Mutating a minibinder against a NUDIX hydrolase

Our target is a NUDIX family hydrolase from the Terrabacteria group, or possibly one domain of it: MEENMEIFKNKLIVHGLIIIDEKYIVIKRSAIKRGKPNVFPKYWDIPGGSVEDYETPVEALVREIKEEVGLDVNIKQIIHEDSNYDKSKNIMFTRLVYKCSLKETGCLPIIKLDPEEHTEYRLISSLEDLNTEKIVPFLADILLDKQ

We start from this 65-residue minibinder: NRFGGLSDDEVRKHLRRTLSKARRNRSKDEQFIKMVKIVLANLSEDVEDDDEEAKELIKEILDLL

Co-folded model of the target and the binder:
């Protein structure tokens, strides 16, 4: 058996559920990224990413939201956690999902995507607004709880 | 974790969470049922043919609807 000889690591991932007038911003993952198949291609997701060295989780989330959807947000409470072990990398990934609100209210937000990473966005009220399209499971768990 | 898919443990974890939510939902209105079916359709693509536990969890969820 060829085992992963990497040293065990814990890594944090953060995601933001941005709420505008009782709707949520969701973004669709690209199928191909830099000429290679993406992870979870064409799945609906929410903004987020890895916590980098010298960042707090909140700092990382503010950065990721600005990079991925071009918005300035207030980070509220954690609404969801899950953890998954990746045997091939020997990494325990812990995801923290935060409730977020826009800093600027009273206007429709201008959402700016990088099409290399995300191809579409929507404001949804529930899973039904995505019809039968695929959605990352942690987000499905969160949205089902709100029923 | 995997390209476009979940490990067997992750699939079962999400199925158990869905079962718990279905047990707690008292109204079982049409919107809730539709949303549970969407979640099951997504998860079932990652269920292995020989994963009897996952298949049993799906059946239990559907029986509650």
């Amino acid at each position: 058996m060829e085992e992963n000889m990497e040293i065990f690591k814990n890594k944090l991932i953060v995601h933001g559920l941005i709420i505008i007038d009782e709707k949520y911003i969701v973004i669709k993952r690209s199928a191909i990224k830099r000429g290679k198949p993406n992870v979870f291609p064409k799945y609906w997701d929410i903004p987020g990413g890895s916590v980098e060295d010298y960042e707090t989780p909140v700092e990382a989330l503010v950065r990721e939201i600005k990079e991925e959807v071009g918005l300035d947000v207030n980070i509220k409470q954690i609404i969801h956690e899950d953890s998954n072990y990746d045997k091939s990398k020997n990494i325990m990934f812990t995801r923290l999902v935060y409730k977020c609100s826009l800093k600027e209210t009273g206007c429709l937000p201008i959402i700016k995507l990088d099409p290399e990473e995300h191809t579409e966005y929507r404001l949804i009220s529930s899973l039904e607004d995505l019809n039968t399209e695929k959605i990352v499971p942690f987000l499905a768990d969160i949205l089902l709880d709100k029923q | 974790n995997r390209f476009g898919g979940l490990s067997d443990d992750e699939v079962r974890k999400h199925l158990r969470r869905t079962l718990s939510k279905a047990r707690r939902n008292r109204s079982k209105d049409e919107q809730f049922i539709k949303m549970v079916k969407i979640v099951l359709a997504n998860l079932s693509e990652d269920v292995e043919d020989d994963d009897e536990e996952a298949k049993e969890l799906i059946k239990e969820i559907l029986d509650l609807l």

The site combines a nonpolar surface, including target Leu127, Pro137 and Leu144, with charged residues such as Asp82, Glu128, Lys134, Asp141 and Asp145. The binder's first helix runs from target Asn84 to Asp145, and its second crosses target Leu144, Leu127 and Lys134. None of these binders has been made or tested, so every structure and binding effect is a prediction. Each round is compared with the reference, our best design so far.

1. For F32W, the model expects binding to hold. Binder Phe32, on the second helix, rests against target Leu144, and tryptophan also reaches target Gln147. The larger ring brings no evident benefit, so we keep phenylalanine.

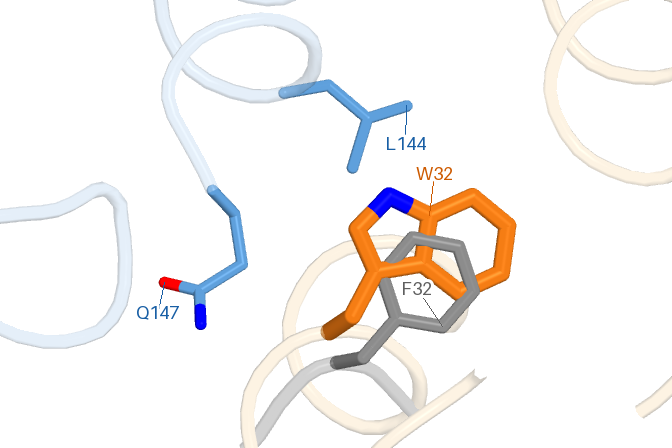
F32W is shown near target Leu144 and Gln147, with the old side chain gray, the new one orange and target residues blue. These views use one predicted model apiece and draw its polar contacts as dashes; the text follows the consensus of the predictions, so the two can differ.

2. If K34R/N42Q were made, binding would probably improve. Both mutations are on the second helix. Binder Arg34 keeps lysine's contact with target Glu128 and adds a salt bridge. Binder Asn42 only skims a target loop, whereas the longer glutamine lies against its Lys134 and hydrogen-bonds to its Ile135 backbone. Binder Lys13 also gains a salt bridge to target Asp82. We cannot divide the credit, and both mutations enter the reference.

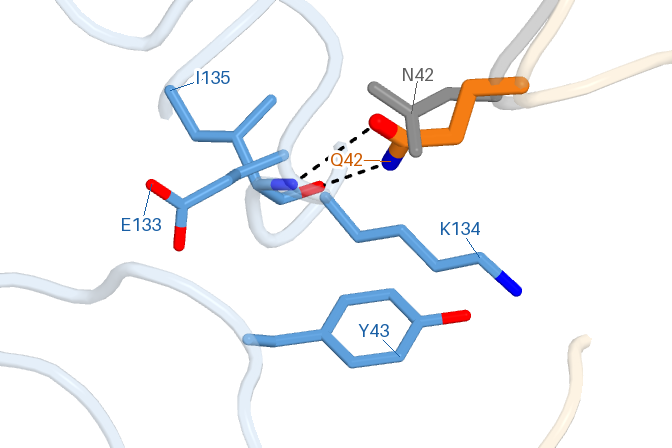
N42Q is shown with target Tyr43, Glu133, Lys134 and Ile135.

3. K21R/R34K presumably makes the binder inferior to the reference. On the first helix, binder Arg21 keeps the salt bridge to target Asp145 but loses contact with target Asp141. Returning to Lys34 costs the binder its bridge to target Glu128. Either loss could matter, and we keep neither mutation.

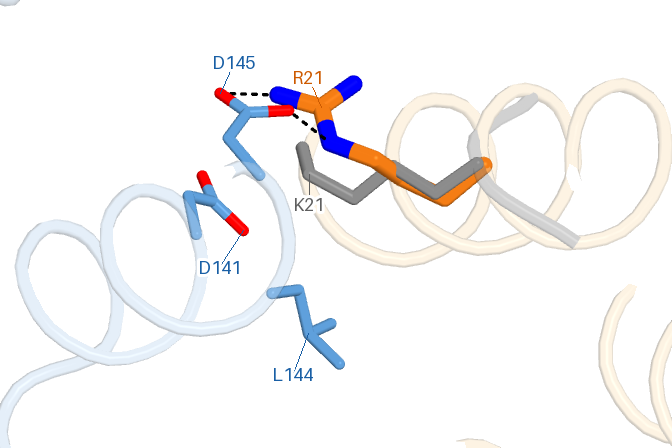
K21R is shown with target Asp141, Leu144 and Asp145.

4. Here K21H keeps predicted binding steady. Histidine gives up the salt bridge to target Asp145 but hydrogen-bonds to the backbone of target Asp141. Binder Arg24 takes over the bridge, which may compensate. Lys21 stays.

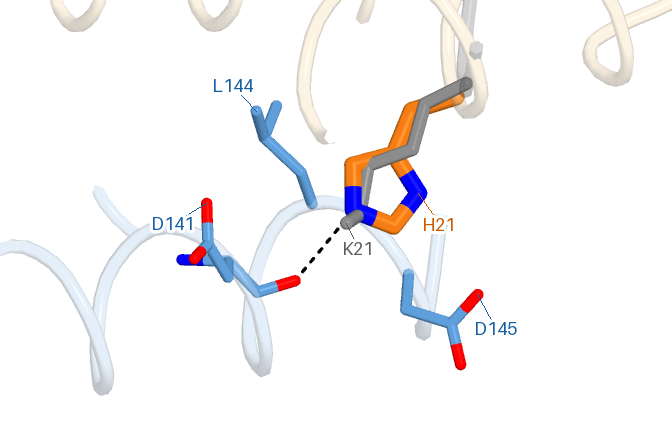
K21H appears beside target Asp141, Leu144 and Asp145.

5. For V36W, the model expects binding to fall sharply. Binder Val36, on the second helix, only grazes target Leu144, and with tryptophan the binder cannot be placed reliably. Perhaps the ring is too bulky, but we have no contacts to check that against. We keep valine.

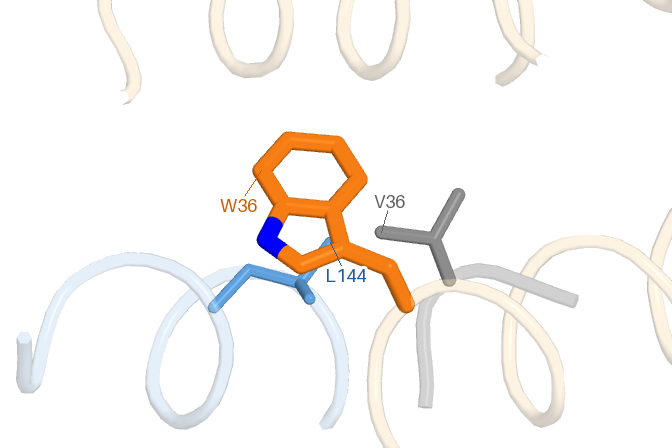
V36W is shown with target Leu144.

6. With L6I/M35V, binding would probably be badly compromised. In the binder's opening loop, Leu6 sits against target Phe40 and Pro137, while isoleucine makes only glancing contact. On the second helix, Met35 spans target Leu127, Leu144 and Gln147, while valine retains just Leu144. Both replacements branch close to the backbone and may fit less well, though we cannot separate their effects. Both are dropped.

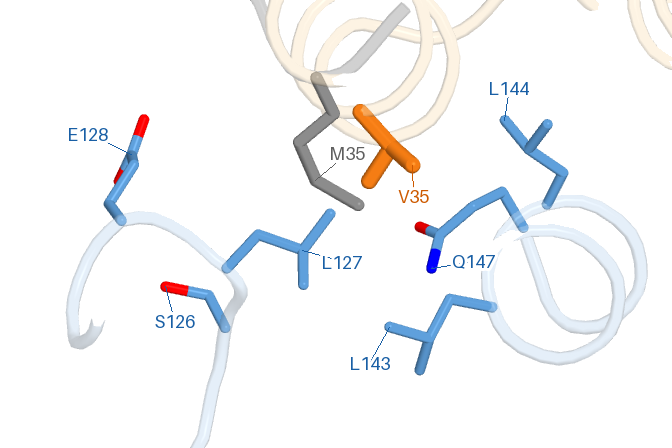
M35V appears among target residues including Leu127, Leu144 and Gln147.

7. M35Y presumably leaves the binder far inferior to the reference. No trustworthy arrangement of the complex emerges, so we can only infer that a rigid ring fits poorly where flexible methionine settles against target Leu127 and Leu144. Met35 stays.

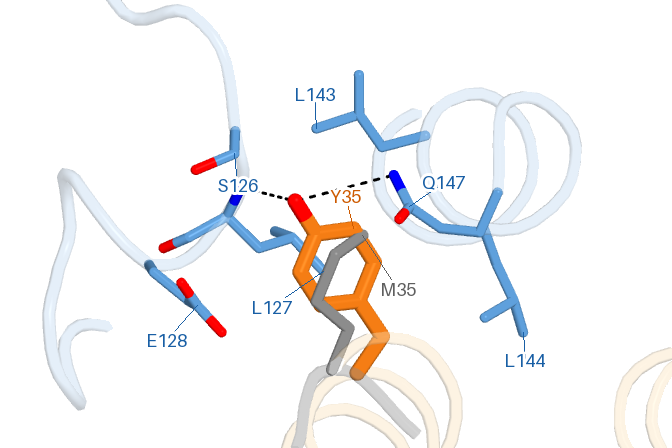
M35Y appears among target residues including Leu127, Leu144 and Gln147.

8. Here Q42T greatly lowers predicted binding. Threonine loses glutamine's close contact with target Lys134 and its hydrogen bond to the target Ile135 backbone, plausibly because it is too short. Farther away, binder Lys13 and Arg17 lose their salt bridges to target Asp82. We keep Gln42.

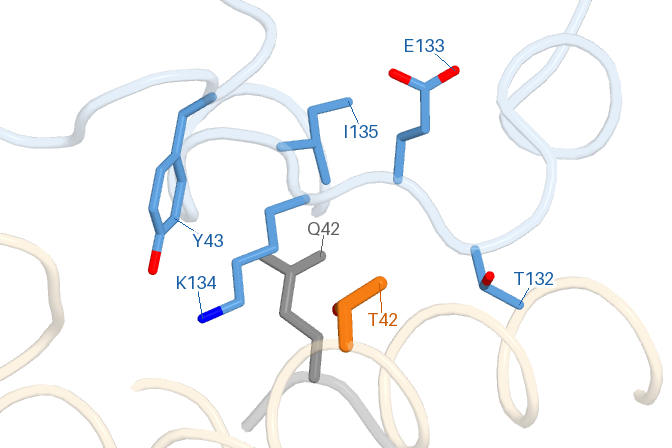
Q42T is shown with target Tyr43 and Thr132 through Ile135.

9. For Q31R, the model expects little change in binding. Binder Gln31, on the second helix, hydrogen-bonds to target Glu128. Arginine merely brushes that residue despite its complementary charge, which suggests the bond is dispensable. The reference stands.

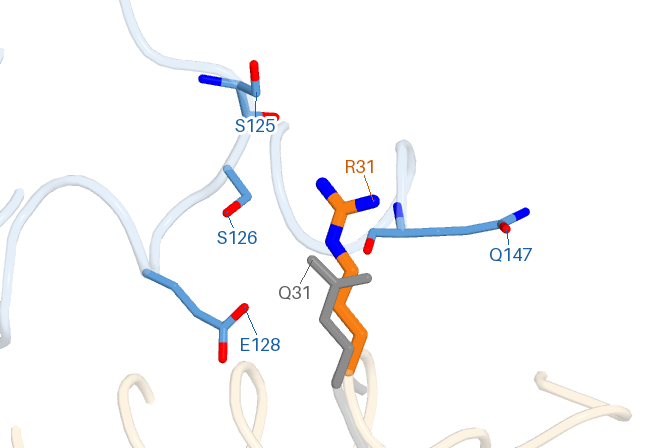
Q31R appears near target Ser125, Ser126, Glu128 and Gln147.

10. If E45W were made, binding would probably suffer severely. Binder Glu45, on the second helix, forms a salt bridge with target Lys134, whereas neutral tryptophan hardly meets it. The binder's bridges to target Asp82 also disappear, so this charge pair may help position the whole binder. Glu45 stays.

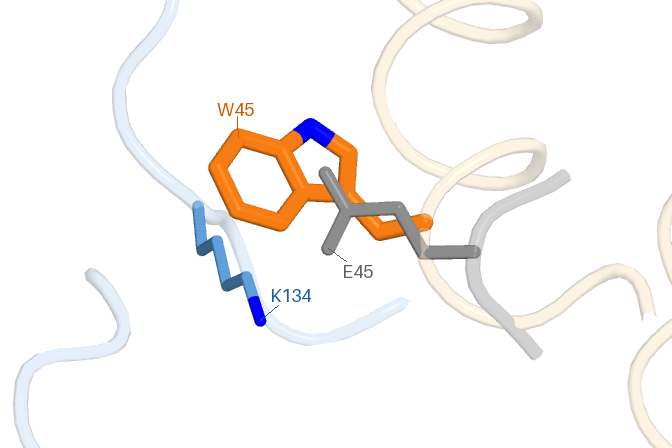
E45W is shown beside target Lys134.

11. H14Y presumably makes the binder superior to the reference. Binder His14, on the first helix, touches target Pro137 and hydrogen-bonds to target Asp141. Tyrosine lies against target Pro137, Phe138 and Asp141 and hydrogen-bonds to target Asp82. Its larger ring and polar tip seem to suit a nonpolar patch bordered by acids. We carry Tyr14 forward.

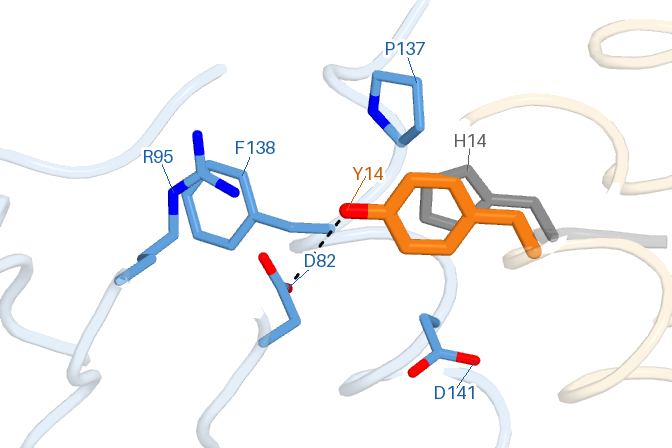
H14Y is shown with target Asp82, Arg95, Pro137, Phe138 and Asp141.

12. Here R26K leaves predicted binding steady. Neither side chain at this binder loop position makes lasting contact with the target, and the positive charge is conserved. We keep Arg26.

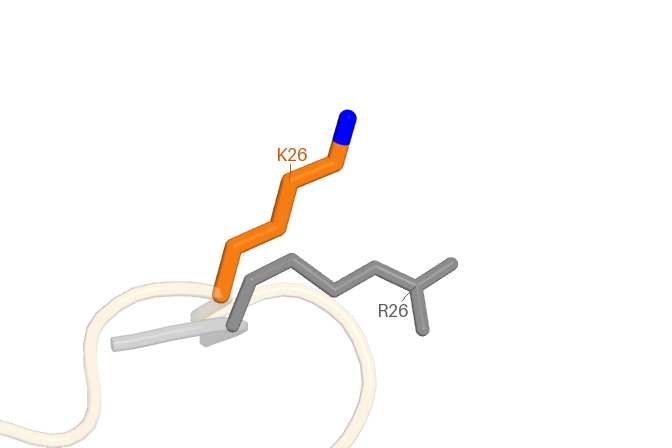
R26K is shown with no target residue close enough to draw.

13. For Q42V, the model expects a steep fall in binding. Valine scarcely reaches target Ile135, and its side chain cannot hydrogen-bond. Together with threonine in round 8, this suggests the position needs both length and a polar tip. Gln42 remains.

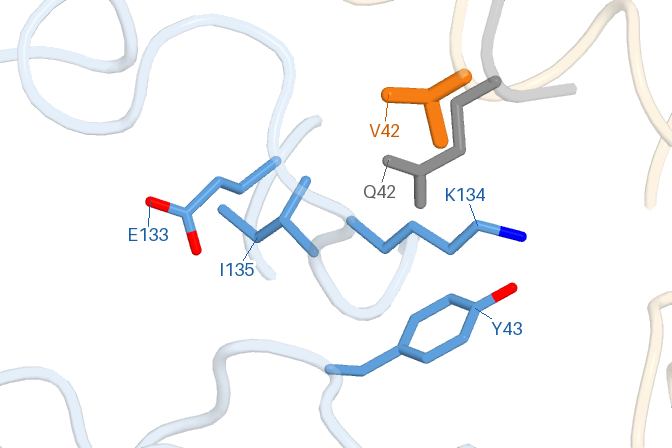
Q42V appears with target Tyr43, Glu133, Lys134 and Ile135.

14. With Y14Q, binding would probably be much weaker. Glutamine still touches target Pro137 and hydrogen-bonds to its backbone, but loses tyrosine's contacts with target Asp82, Phe138 and Asp141. That new bond apparently cannot replace the ring and its hydroxyl, so Tyr14 stays.

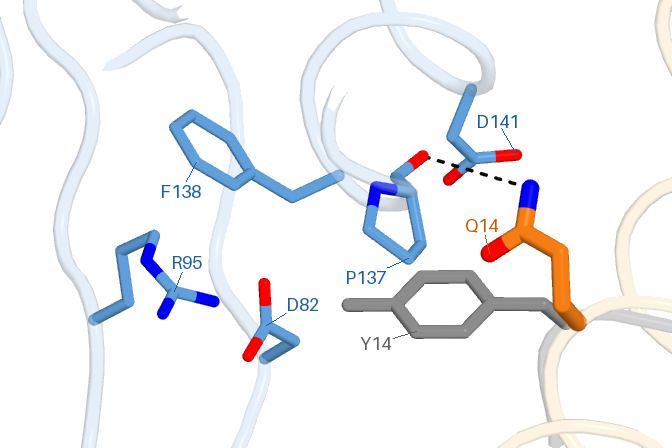
Y14Q is shown with target Asp82, Arg95, Pro137, Phe138 and Asp141.

15. K13G presumably leaves the binder on par with the reference. Yet glycine removes this first-helix lysine's salt bridge to target Asp82 and its hydrogen bond to target Asn84. The contacts do not explain that tolerance. We retain Lys13.

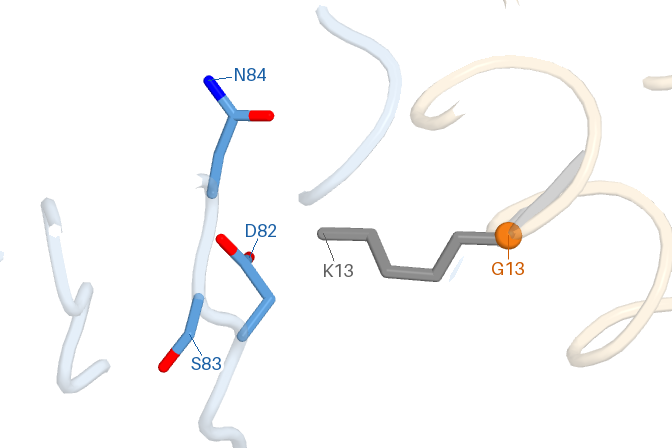
K13G appears beside target Asp82, Ser83 and Asn84.

16. Here D46E raises predicted binding. Binder Asp46, on the second helix, has no stable target contact, and the longer glutamate only just reaches target Tyr43. Meanwhile, binder Phe32 and Val36 loosen from target Leu144. The contacts offer no clear reason for the gain, but Glu46 joins the reference.

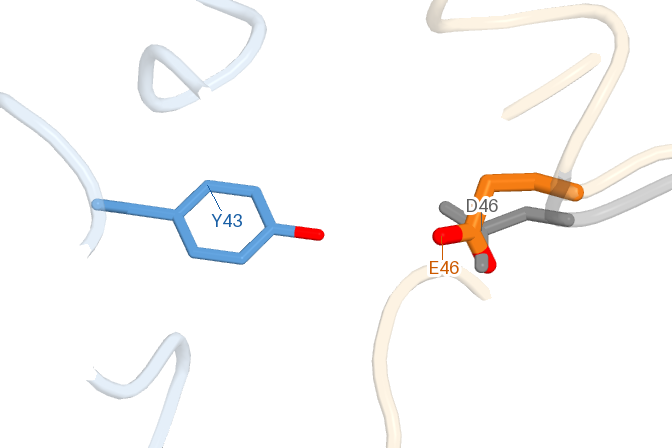
D46E is shown near target Tyr43.

17. For F3T, the model expects binding to hold. Binder Phe3, in the opening loop, only brushes target Asn38, and threonine makes no persistent contact, so there seems little to lose. Phe3 stays.

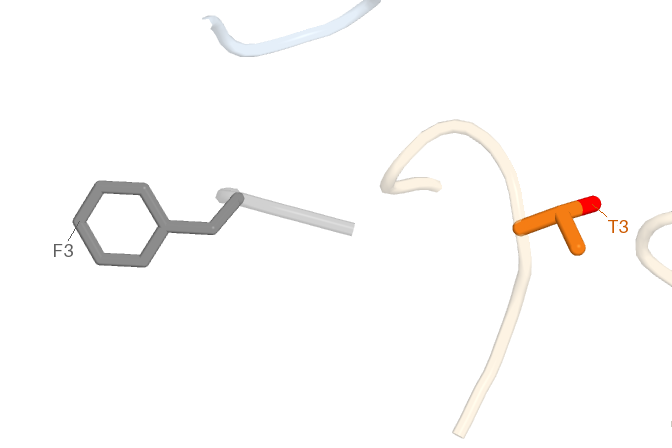
F3T is shown with the old binder laid onto the new pose and no target residue close enough to draw.

Our best design comes from round 16, carries H14Y/K34R/N42Q/D46E and is predicted to bind far better than the start: NRFGGLSDDEVRKYLRRTLSKARRNRSKDEQFIRMVKIVLAQLSEEVEDDDEEAKELIKEILDLL

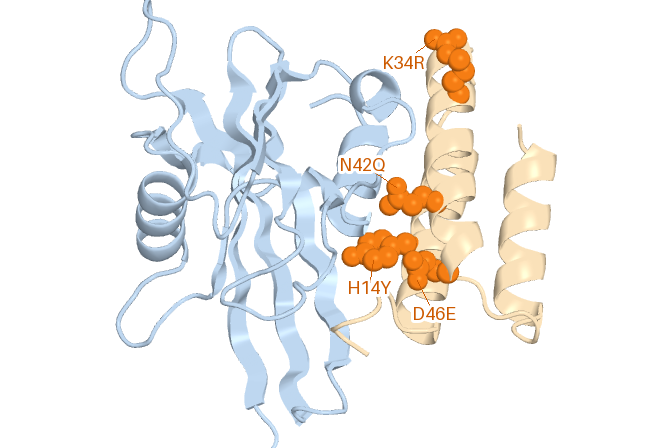
The final complex shows the target in pale blue and the binder in pale orange, with side chains that differ from the start as orange spheres.

So what does this target want? On the binder's first helix, the predictions favor tyrosine at position 14, covering target Pro137 and Phe138 while reaching Asp82. Binder Arg17 and Lys21 supply positive charge opposite target Asp141 and Asp145, although histidine is tolerated at 21.

On the second helix, they favor glutamine at 42 to reach the target Ile135 backbone, an acid at 45 to pair with target Lys134, and flexible, nonpolar methionine at 35 against target Leu127 and Leu144. Glutamate is preferred to aspartate at 46, for unclear reasons. Binder Arg34 against target Glu128 and binder Leu6 against target Phe40 and Pro137 also look useful, though neither is changed alone.

The predictions argue against bulky rings at binder positions 35, 36 and 45, short branched side chains at 42, and giving up the ring at 14.